# A nanobody against a Streptomyces siderophore-interacting protein

The target was a siderophore-interacting protein C-terminal domain-containing protein from Streptomyces.

Target sequence: MLLLGPAVADNRAIRFRPPEDTDLVLLWADETALPATAAVLETLPAGTPARVWLEVPHPGDVQDLATGADAEITWFVKDARDQGSPMALDSIRAAELPPAERPYVWIAGEAGCVRRLRRHFVGERGIDRGRVTFVGYWRHGLTEEQLREQG

Starting nanobody, numbered sequentially along its chain: QVQLVESGGGLVQAGGSLRLSCAASGRTISDMSMAWFRQAPGKEREFVAAVNRRGSIKYADSVKGRFTISRDNAKNTVFLQMNSLKPEDTAVYYCAAEETVTRGRYVIINTYWGQGTQVTVSS

The two are predicted to dock like this:
């Protein structure tokens, strides 16, 4: 079966390119980007400090993710009526992050959630725009072509 | 599974007060964090207030000083007392519950929502 998207991806296909001086990795993904996130976690150097937030629609989506990183992984299991998990965003906004001078942020999933998270990390936490990568895999009501046109 | 049912919404004049209730069934809420969110037409659902299982409380800046969240675990109910209501408080108000489960090094957060209750504040 051919899977579309980066189920087995290198860093170029999923745009995970932390600068060499990165001292903290911050990852957010929904279920559409879970295979890409698993691949990223497998590539991180041992002991890399990481914080990972994963939003999935079912308890059965929670899985063991192999990593040598010093990762704290939080799974948000959404209610079917949840429209973008406002509680997840509030939890991320409130999260106490380890001190870091050069964090790298990778956020992937629904484009609206990605935009809100980018606004949080850049606008509220002050992380340099060049250290934030976002990948919009889909948007409610839009095609992938329309998503590329927006940015 | 927990089911959440909100009540107490309605129409009120600016400056007035309402008290919302969120009745939980299926499970006790004593081990859960409880919260209120609201959503005005055409806007994203936004945080209003939360109380965790140990009683710690947080409020959105826009409601601080006017709204009070409380929980009564014996009645399996959470409340939102809304005073000094403004037209911009008009929204559907949703009760939410959050359960945190640890599995090894993973933290798993389960979220449950009610159906919502309409609050309309006329000027």

Every structure and every effect on binding described here was a computational prediction, not a measurement.

## CDR3 along the target strand

The first variant, isoleucine 109 to valine with threonine 111 to glycine in the binder's CDR3 loop, raised predicted affinity. Both positions kept their backbone hydrogen bonds to a target strand, 109 with Trp75 and Val77, and 111 with Val77. Val109 still lay against target Phe76, but the smaller residues gave up contact with target Thr74 and Met87. Binder Trp113 also lost contacts with target Arg81 and Met87. These losses did not explain the gain. The variant became the parent sequence, the basis for further mutation and comparison.

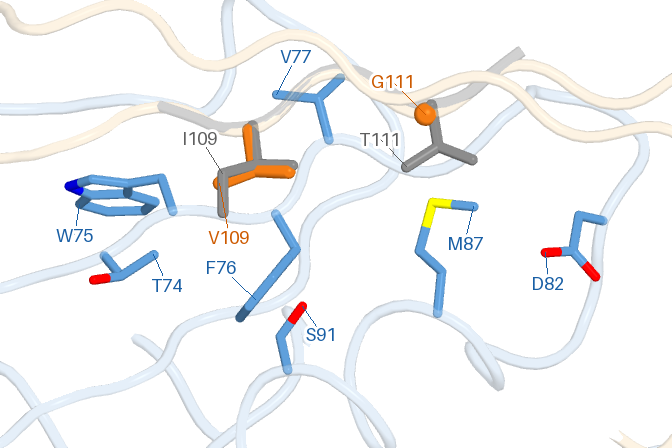
Isoleucine 109 to valine and threonine 111 to glycine near target Phe76, Val77 and Met87, with old side chains gray, new ones orange and target residues blue. Dashes in these pictures mark polar contacts in a single prediction; only those that persist from model to model count as bonds in the text.

Methionine 32 to phenylalanine in CDR1, with glutamate 98 to methionine and valine 107 to proline in CDR3, was expected to improve binding. Position 32 had no lasting target contact either way. Met98 met target Met87 as the glutamate had, plausibly a better match for that nonpolar side chain. Pro107, lacking an amide hydrogen, lost the backbone bond to target Ile73 but kept the one to Trp75. Nearby, binder Arg103 gained a hydrogen bond to target Pro59, and binder Arg105 a salt bridge to target Asp64. All three mutations were carried forward, their separate contributions unknown.

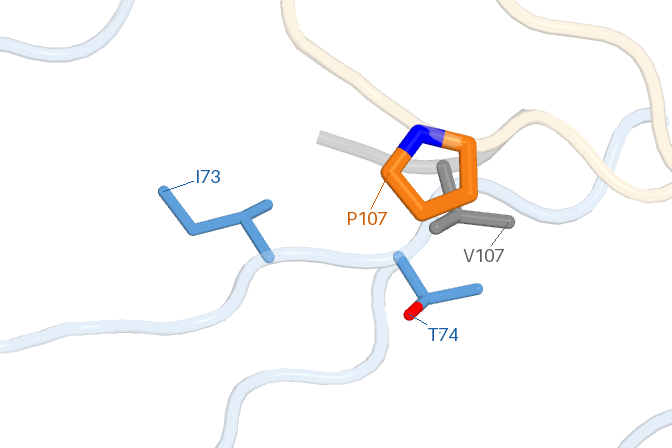
Valine 107 to proline beside target Ile73 and Thr74.

## CDR3 and the loop around target Asp64

Owing to tyrosine 106 to aspartate and isoleucine 108 to leucine, the modelled complex weakened. Tyr106 had rested against target Asp64, Ile73 and Trp75 and hydrogen-bonded to the Leu65 backbone. Aspartate kept only the Ile73 contact and put a negative charge beside Asp64, which lost its salt bridge to binder Arg105. Leu108 added target Pro59, Phe76 and Val77 to the isoleucine's contacts with Val62 and Trp75, so the missing ring and charge repulsion seemed the likelier causes. The parent sequence was retained.

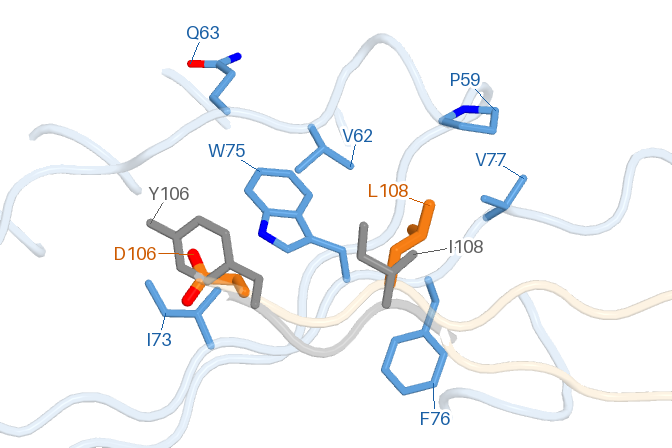
Tyrosine 106 to aspartate and isoleucine 108 to leucine among target Val62, Ile73, Trp75 and Val77.

Tyrosine 106 to arginine with asparagine 110 to serine made predicted binding much weaker. Arginine might have seemed a natural partner for target Asp64, but the binder could not be placed reliably, leaving no new contacts to interpret. Since Asn110 had only grazed target Val77, loss of the well-connected tyrosine was the more plausible cause. Neither mutation was kept.

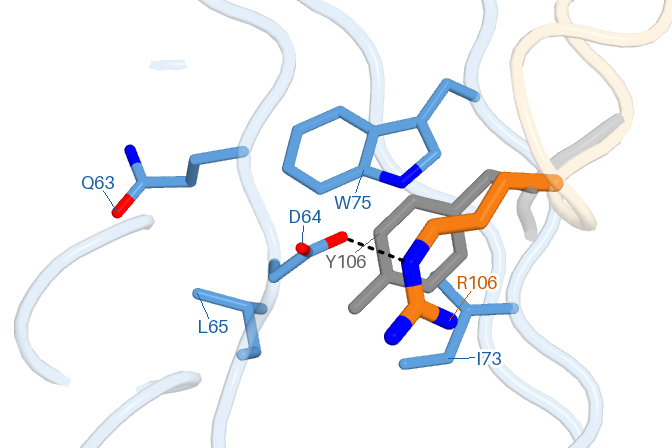
Tyrosine 106 to arginine near target Asp64, Leu65 and Trp75.

The next variant combined arginine 53 to serine in CDR2, methionine 98 to leucine and tyrosine 106 to phenylalanine. Predicted affinity worsened greatly. Position 53 made no stable contact before or after, and Leu98 still touched target Met87. Phe106 stayed against target Asp64 and Ile73 but lost Trp75 and, having no hydroxyl, the bond to Leu65. The binder also shifted on the target. This suggested that a ring alone was insufficient at 106, although the other mutations could have contributed. The variant was dropped.

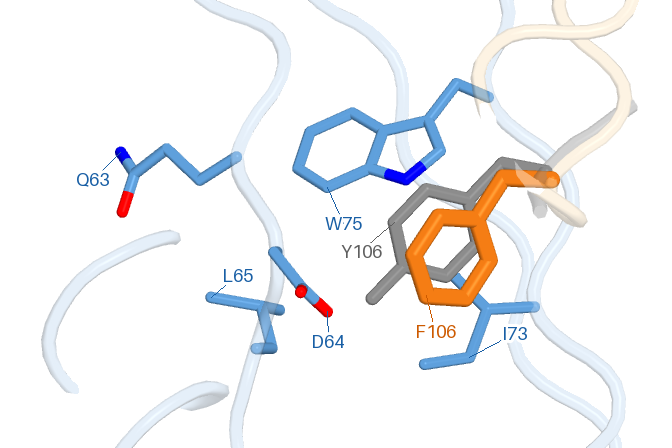
Tyrosine 106 to phenylalanine with target Asp64, Leu65, Ile73 and Trp75.

## Side chains on and around the paired strands

The variant carrying arginine 103 to isoleucine and proline 107 to phenylalanine was predicted to engage the target far less strongly than the parent sequence did. Arg103 had hydrogen-bonded to the backbone of target Pro59, whereas isoleucine, with no side-chain donor, found no steady partner. Phe107 restored the backbone bond to target Ile73 and touched Glu72 as well as Thr74. Those extra contacts did not rescue the pair, which was discarded.

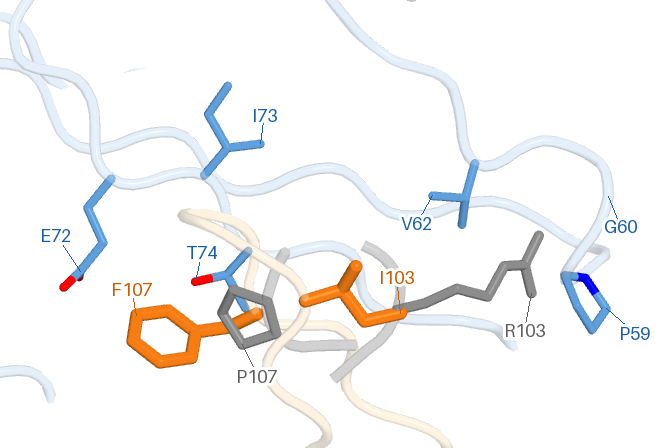
Arginine 103 to isoleucine and proline 107 to phenylalanine near target Pro59, Glu72 and Thr74.

For proline 107 to threonine with tyrosine 112 to arginine, predicted affinity was about level. Thr107 regained the backbone bond to target Ile73 and stayed against Thr74. Arg112 lost the tyrosine's faint contacts with target Asp79 and Met87, while binder Arg103 and Arg105 lost their bonds to target Pro59 and Asp64. Gains and losses may have cancelled, and the parent sequence stood.

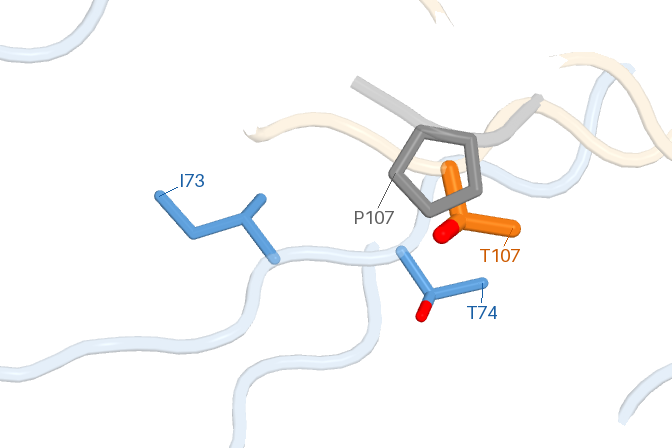
Proline 107 to threonine beside target Ile73 and Thr74.

Valine 109 to methionine with tyrosine 112 to leucine was expected to weaken binding severely. No dependable binding arrangement emerged. Val109 had sat within the paired strand against target Phe76, where a short, beta-branched residue may have fitted better than flexible methionine. Tyr112 could also have mattered despite its marginal contacts. Both mutations were set aside.

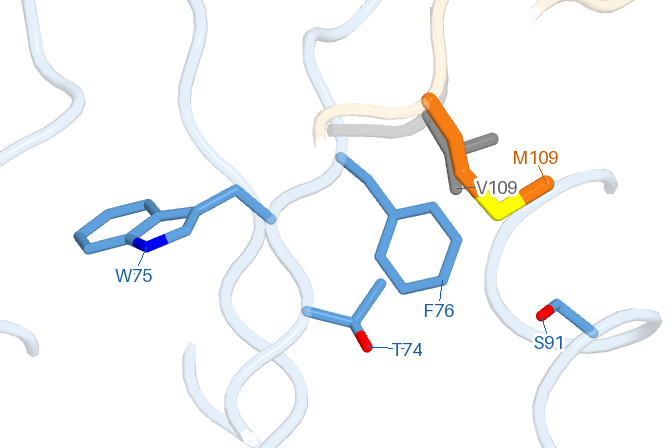
Valine 109 to methionine near target Thr74, Phe76 and Ser91.

With isoleucine 57 to alanine in CDR2 and isoleucine 108 to leucine, the modelled complex strengthened. Neither residue at 57 held a target contact. Leu108 again reached beyond target Val62 and Trp75 to Pro59, Phe76 and Val77, and binder Arg103 gained contact with target Val62. Broader nonpolar packing may have helped, although an indirect effect of Ala57 could not be excluded. The result also pointed to aspartate 106 as the problem in the earlier Leu108 variant. Both mutations entered the parent sequence.

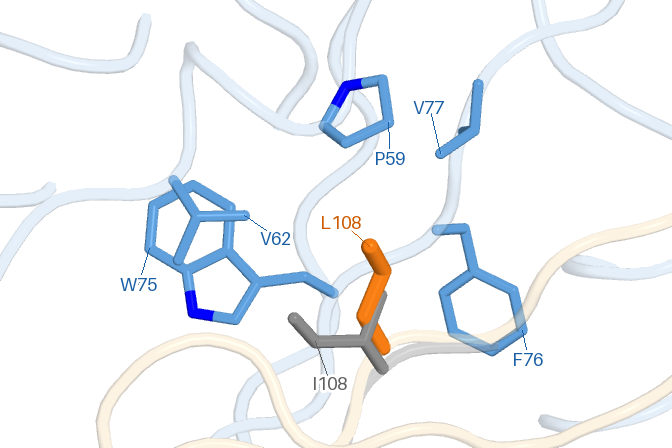
Isoleucine 108 to leucine among target Pro59, Val62, Trp75, Phe76 and Val77.

Arginine 103 to valine with valine 109 to tryptophan made computed binding much weaker. Val103 kept contact with target Val62 but lost both the packing and the hydrogen bond at Pro59. Trp109 preserved the backbone pairing and the contact with target Phe76, so any cost of its bulk was not evident in the contacts. Either mutation could have been responsible, and neither was kept.

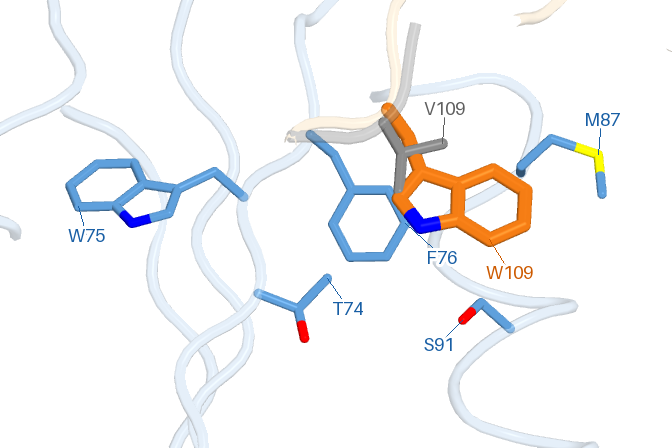
Valine 109 to tryptophan near target Phe76, Met87 and Ser91.

Proline 107 to serine was then paired with leucine 108 to isoleucine. Predicted affinity improved. Serine supplied the amide hydrogen that proline lacked, bonding to the backbone of target Ile73 as well as Trp75. Binder Gly111 and Trp113 recovered backbone bonds to target Val77 and Asp79, respectively. Ile108, however, touched only target Val62, and binder Arg103 let go of target Pro59. Fuller strand pairing may have outweighed the reduced packing. This variant became the parent sequence.

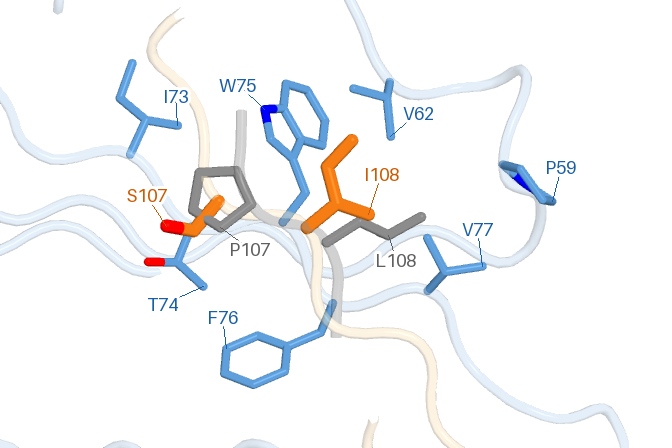
Proline 107 to serine and leucine 108 to isoleucine with target Val62, Ile73, Thr74 and Trp75.

## CDR3 from the target strand to the Met87 helix

The variant with alanine 97 to aspartate and serine 107 to valine engaged the target far less strongly in the prediction than the parent sequence did. Its placement was too uncertain to read contacts from. Valine at 107 had made the same backbone bonds as serine in the starting design, so suspicion fell on Asp97. It introduced a charge at the base of CDR3, where alanine had lightly brushed nonpolar target Met87. The variant was not retained.

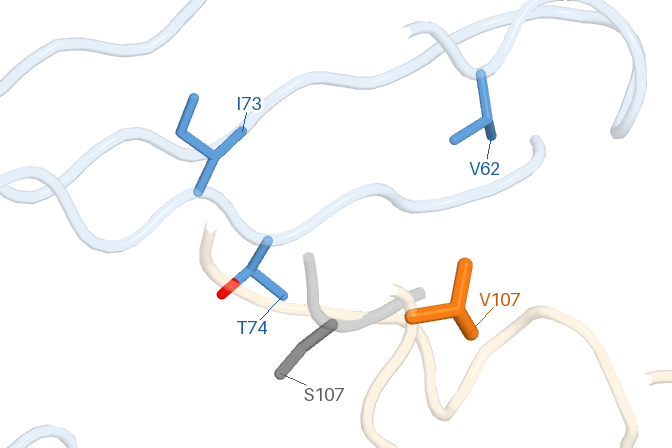
Serine 107 to valine near target Val62, Ile73 and Thr74.

Tyrosine 106 to methionine with tyrosine 112 to leucine sent predicted affinity sharply down. Met106 touched only target Trp75, losing the tyrosine's hydrogen bonds to Asp64 and Leu65 and its packing against Asp64 and Ile73. Leu112 remained peripheral. Binder Arg105 gained a salt bridge to target Asp70 but also approached the like charge of target Arg51. The result again suggested a need for tyrosine at 106, though both variants containing Leu112 had also fared badly. The parent sequence was unchanged.

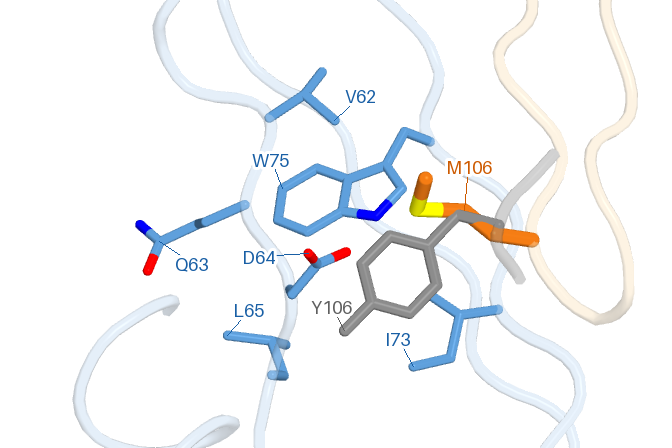
Tyrosine 106 to methionine among target Asp64, Leu65, Ile73 and Trp75.

Asparagine 110 to tyrosine with glycine 111 to serine was expected to weaken binding. Tyr110 lay against target Pro59 and Val77, where asparagine had made little contact. Ser111 reached target Met87 but lost the glycine's backbone bond to Val77. Added packing apparently did not repay the shortened strand pairing, and the mutations were dropped.

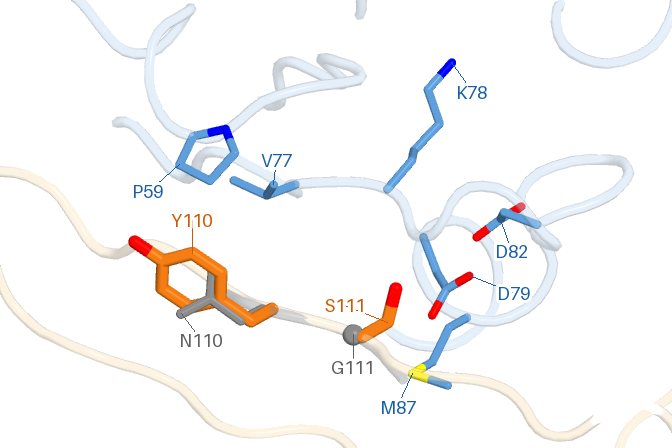
Asparagine 110 to tyrosine and glycine 111 to serine near target Pro59, Val77 and Met87.

Owing to alanine 97 to tyrosine and isoleucine 108 to phenylalanine, the modelled complex weakened greatly. Ala97 had sat at the edge of target Met87, and Ile108 against target Val62. Aromatic rings may have crowded either site, but no trustworthy structure was available to show this. Neither mutation was adopted.

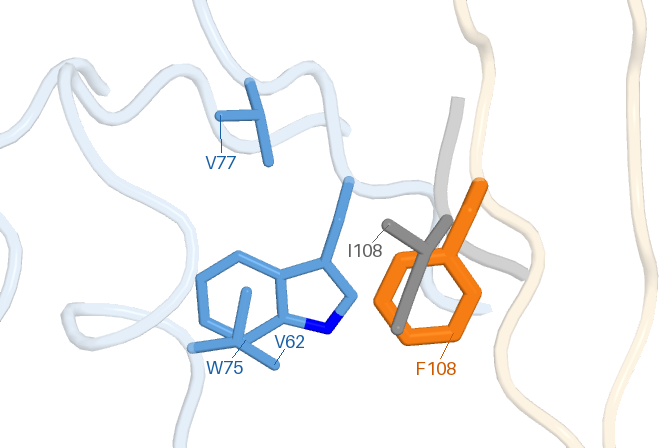
Isoleucine 108 to phenylalanine beside target Val62, Trp75 and Val77.

## The whole interface

The best design was the variant that introduced Ser107 and restored Ile108. It differed from the start by Phe32, Ala57, Met98, Ser107, Val109 and Gly111, and was predicted to bind far better, through a confidently modelled interface.

Final sequence: QVQLVESGGGLVQAGGSLRLSCAASGRTISDFSMAWFRQAPGKEREFVAAVNRRGSAKYADSVKGRFTISRDNAKNTVFLQMNSLKPEDTAVYYCAAMETVTRGRYSIVNGYWGQGTQVTVSS

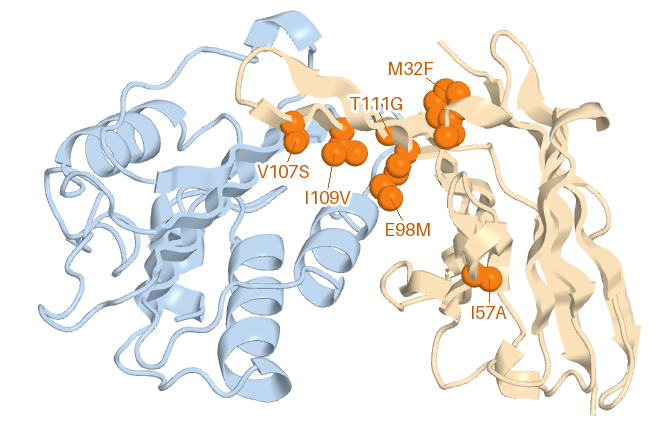
The final complex, with the target pale blue, the binder pale orange and side chains that differ from the start as orange spheres.

The predictions favored a CDR3 that paired with the target strand, using the backbone of binder positions 107, 109 and 111 to hold target Ile73, Trp75 and Val77. Compact residues suited these positions, with serine, valine and glycine in the best design, although 107 also accepted proline and threonine. Tyrosine was favored at 106, offering a ring for target Ile73 and Trp75 and hydrogen bonds to Asp64 and Leu65. The favored designs also had isoleucine or leucine at 108 and arginine at 103 near target Val62, and methionine at 98 against target Met87.

Framework residues, never varied, completed the predicted interface. Binder Phe37, Arg45 and Phe47 covered the target helix at Pro86 and Asp90, and binder Glu44 formed a salt bridge with target Arg116. Binder Trp113 lay between that same helix and the target loop bearing Asp79, Arg81 and Asp82.

The predictions disfavored variants that replaced binder Tyr106 or Arg103, put charge or bulk at 97, placed large side chains at 107 to 109, carried leucine at 112, or traded the backbone bond at 111 for packing. Because every variant combined mutations, each of these preferences remained an inference.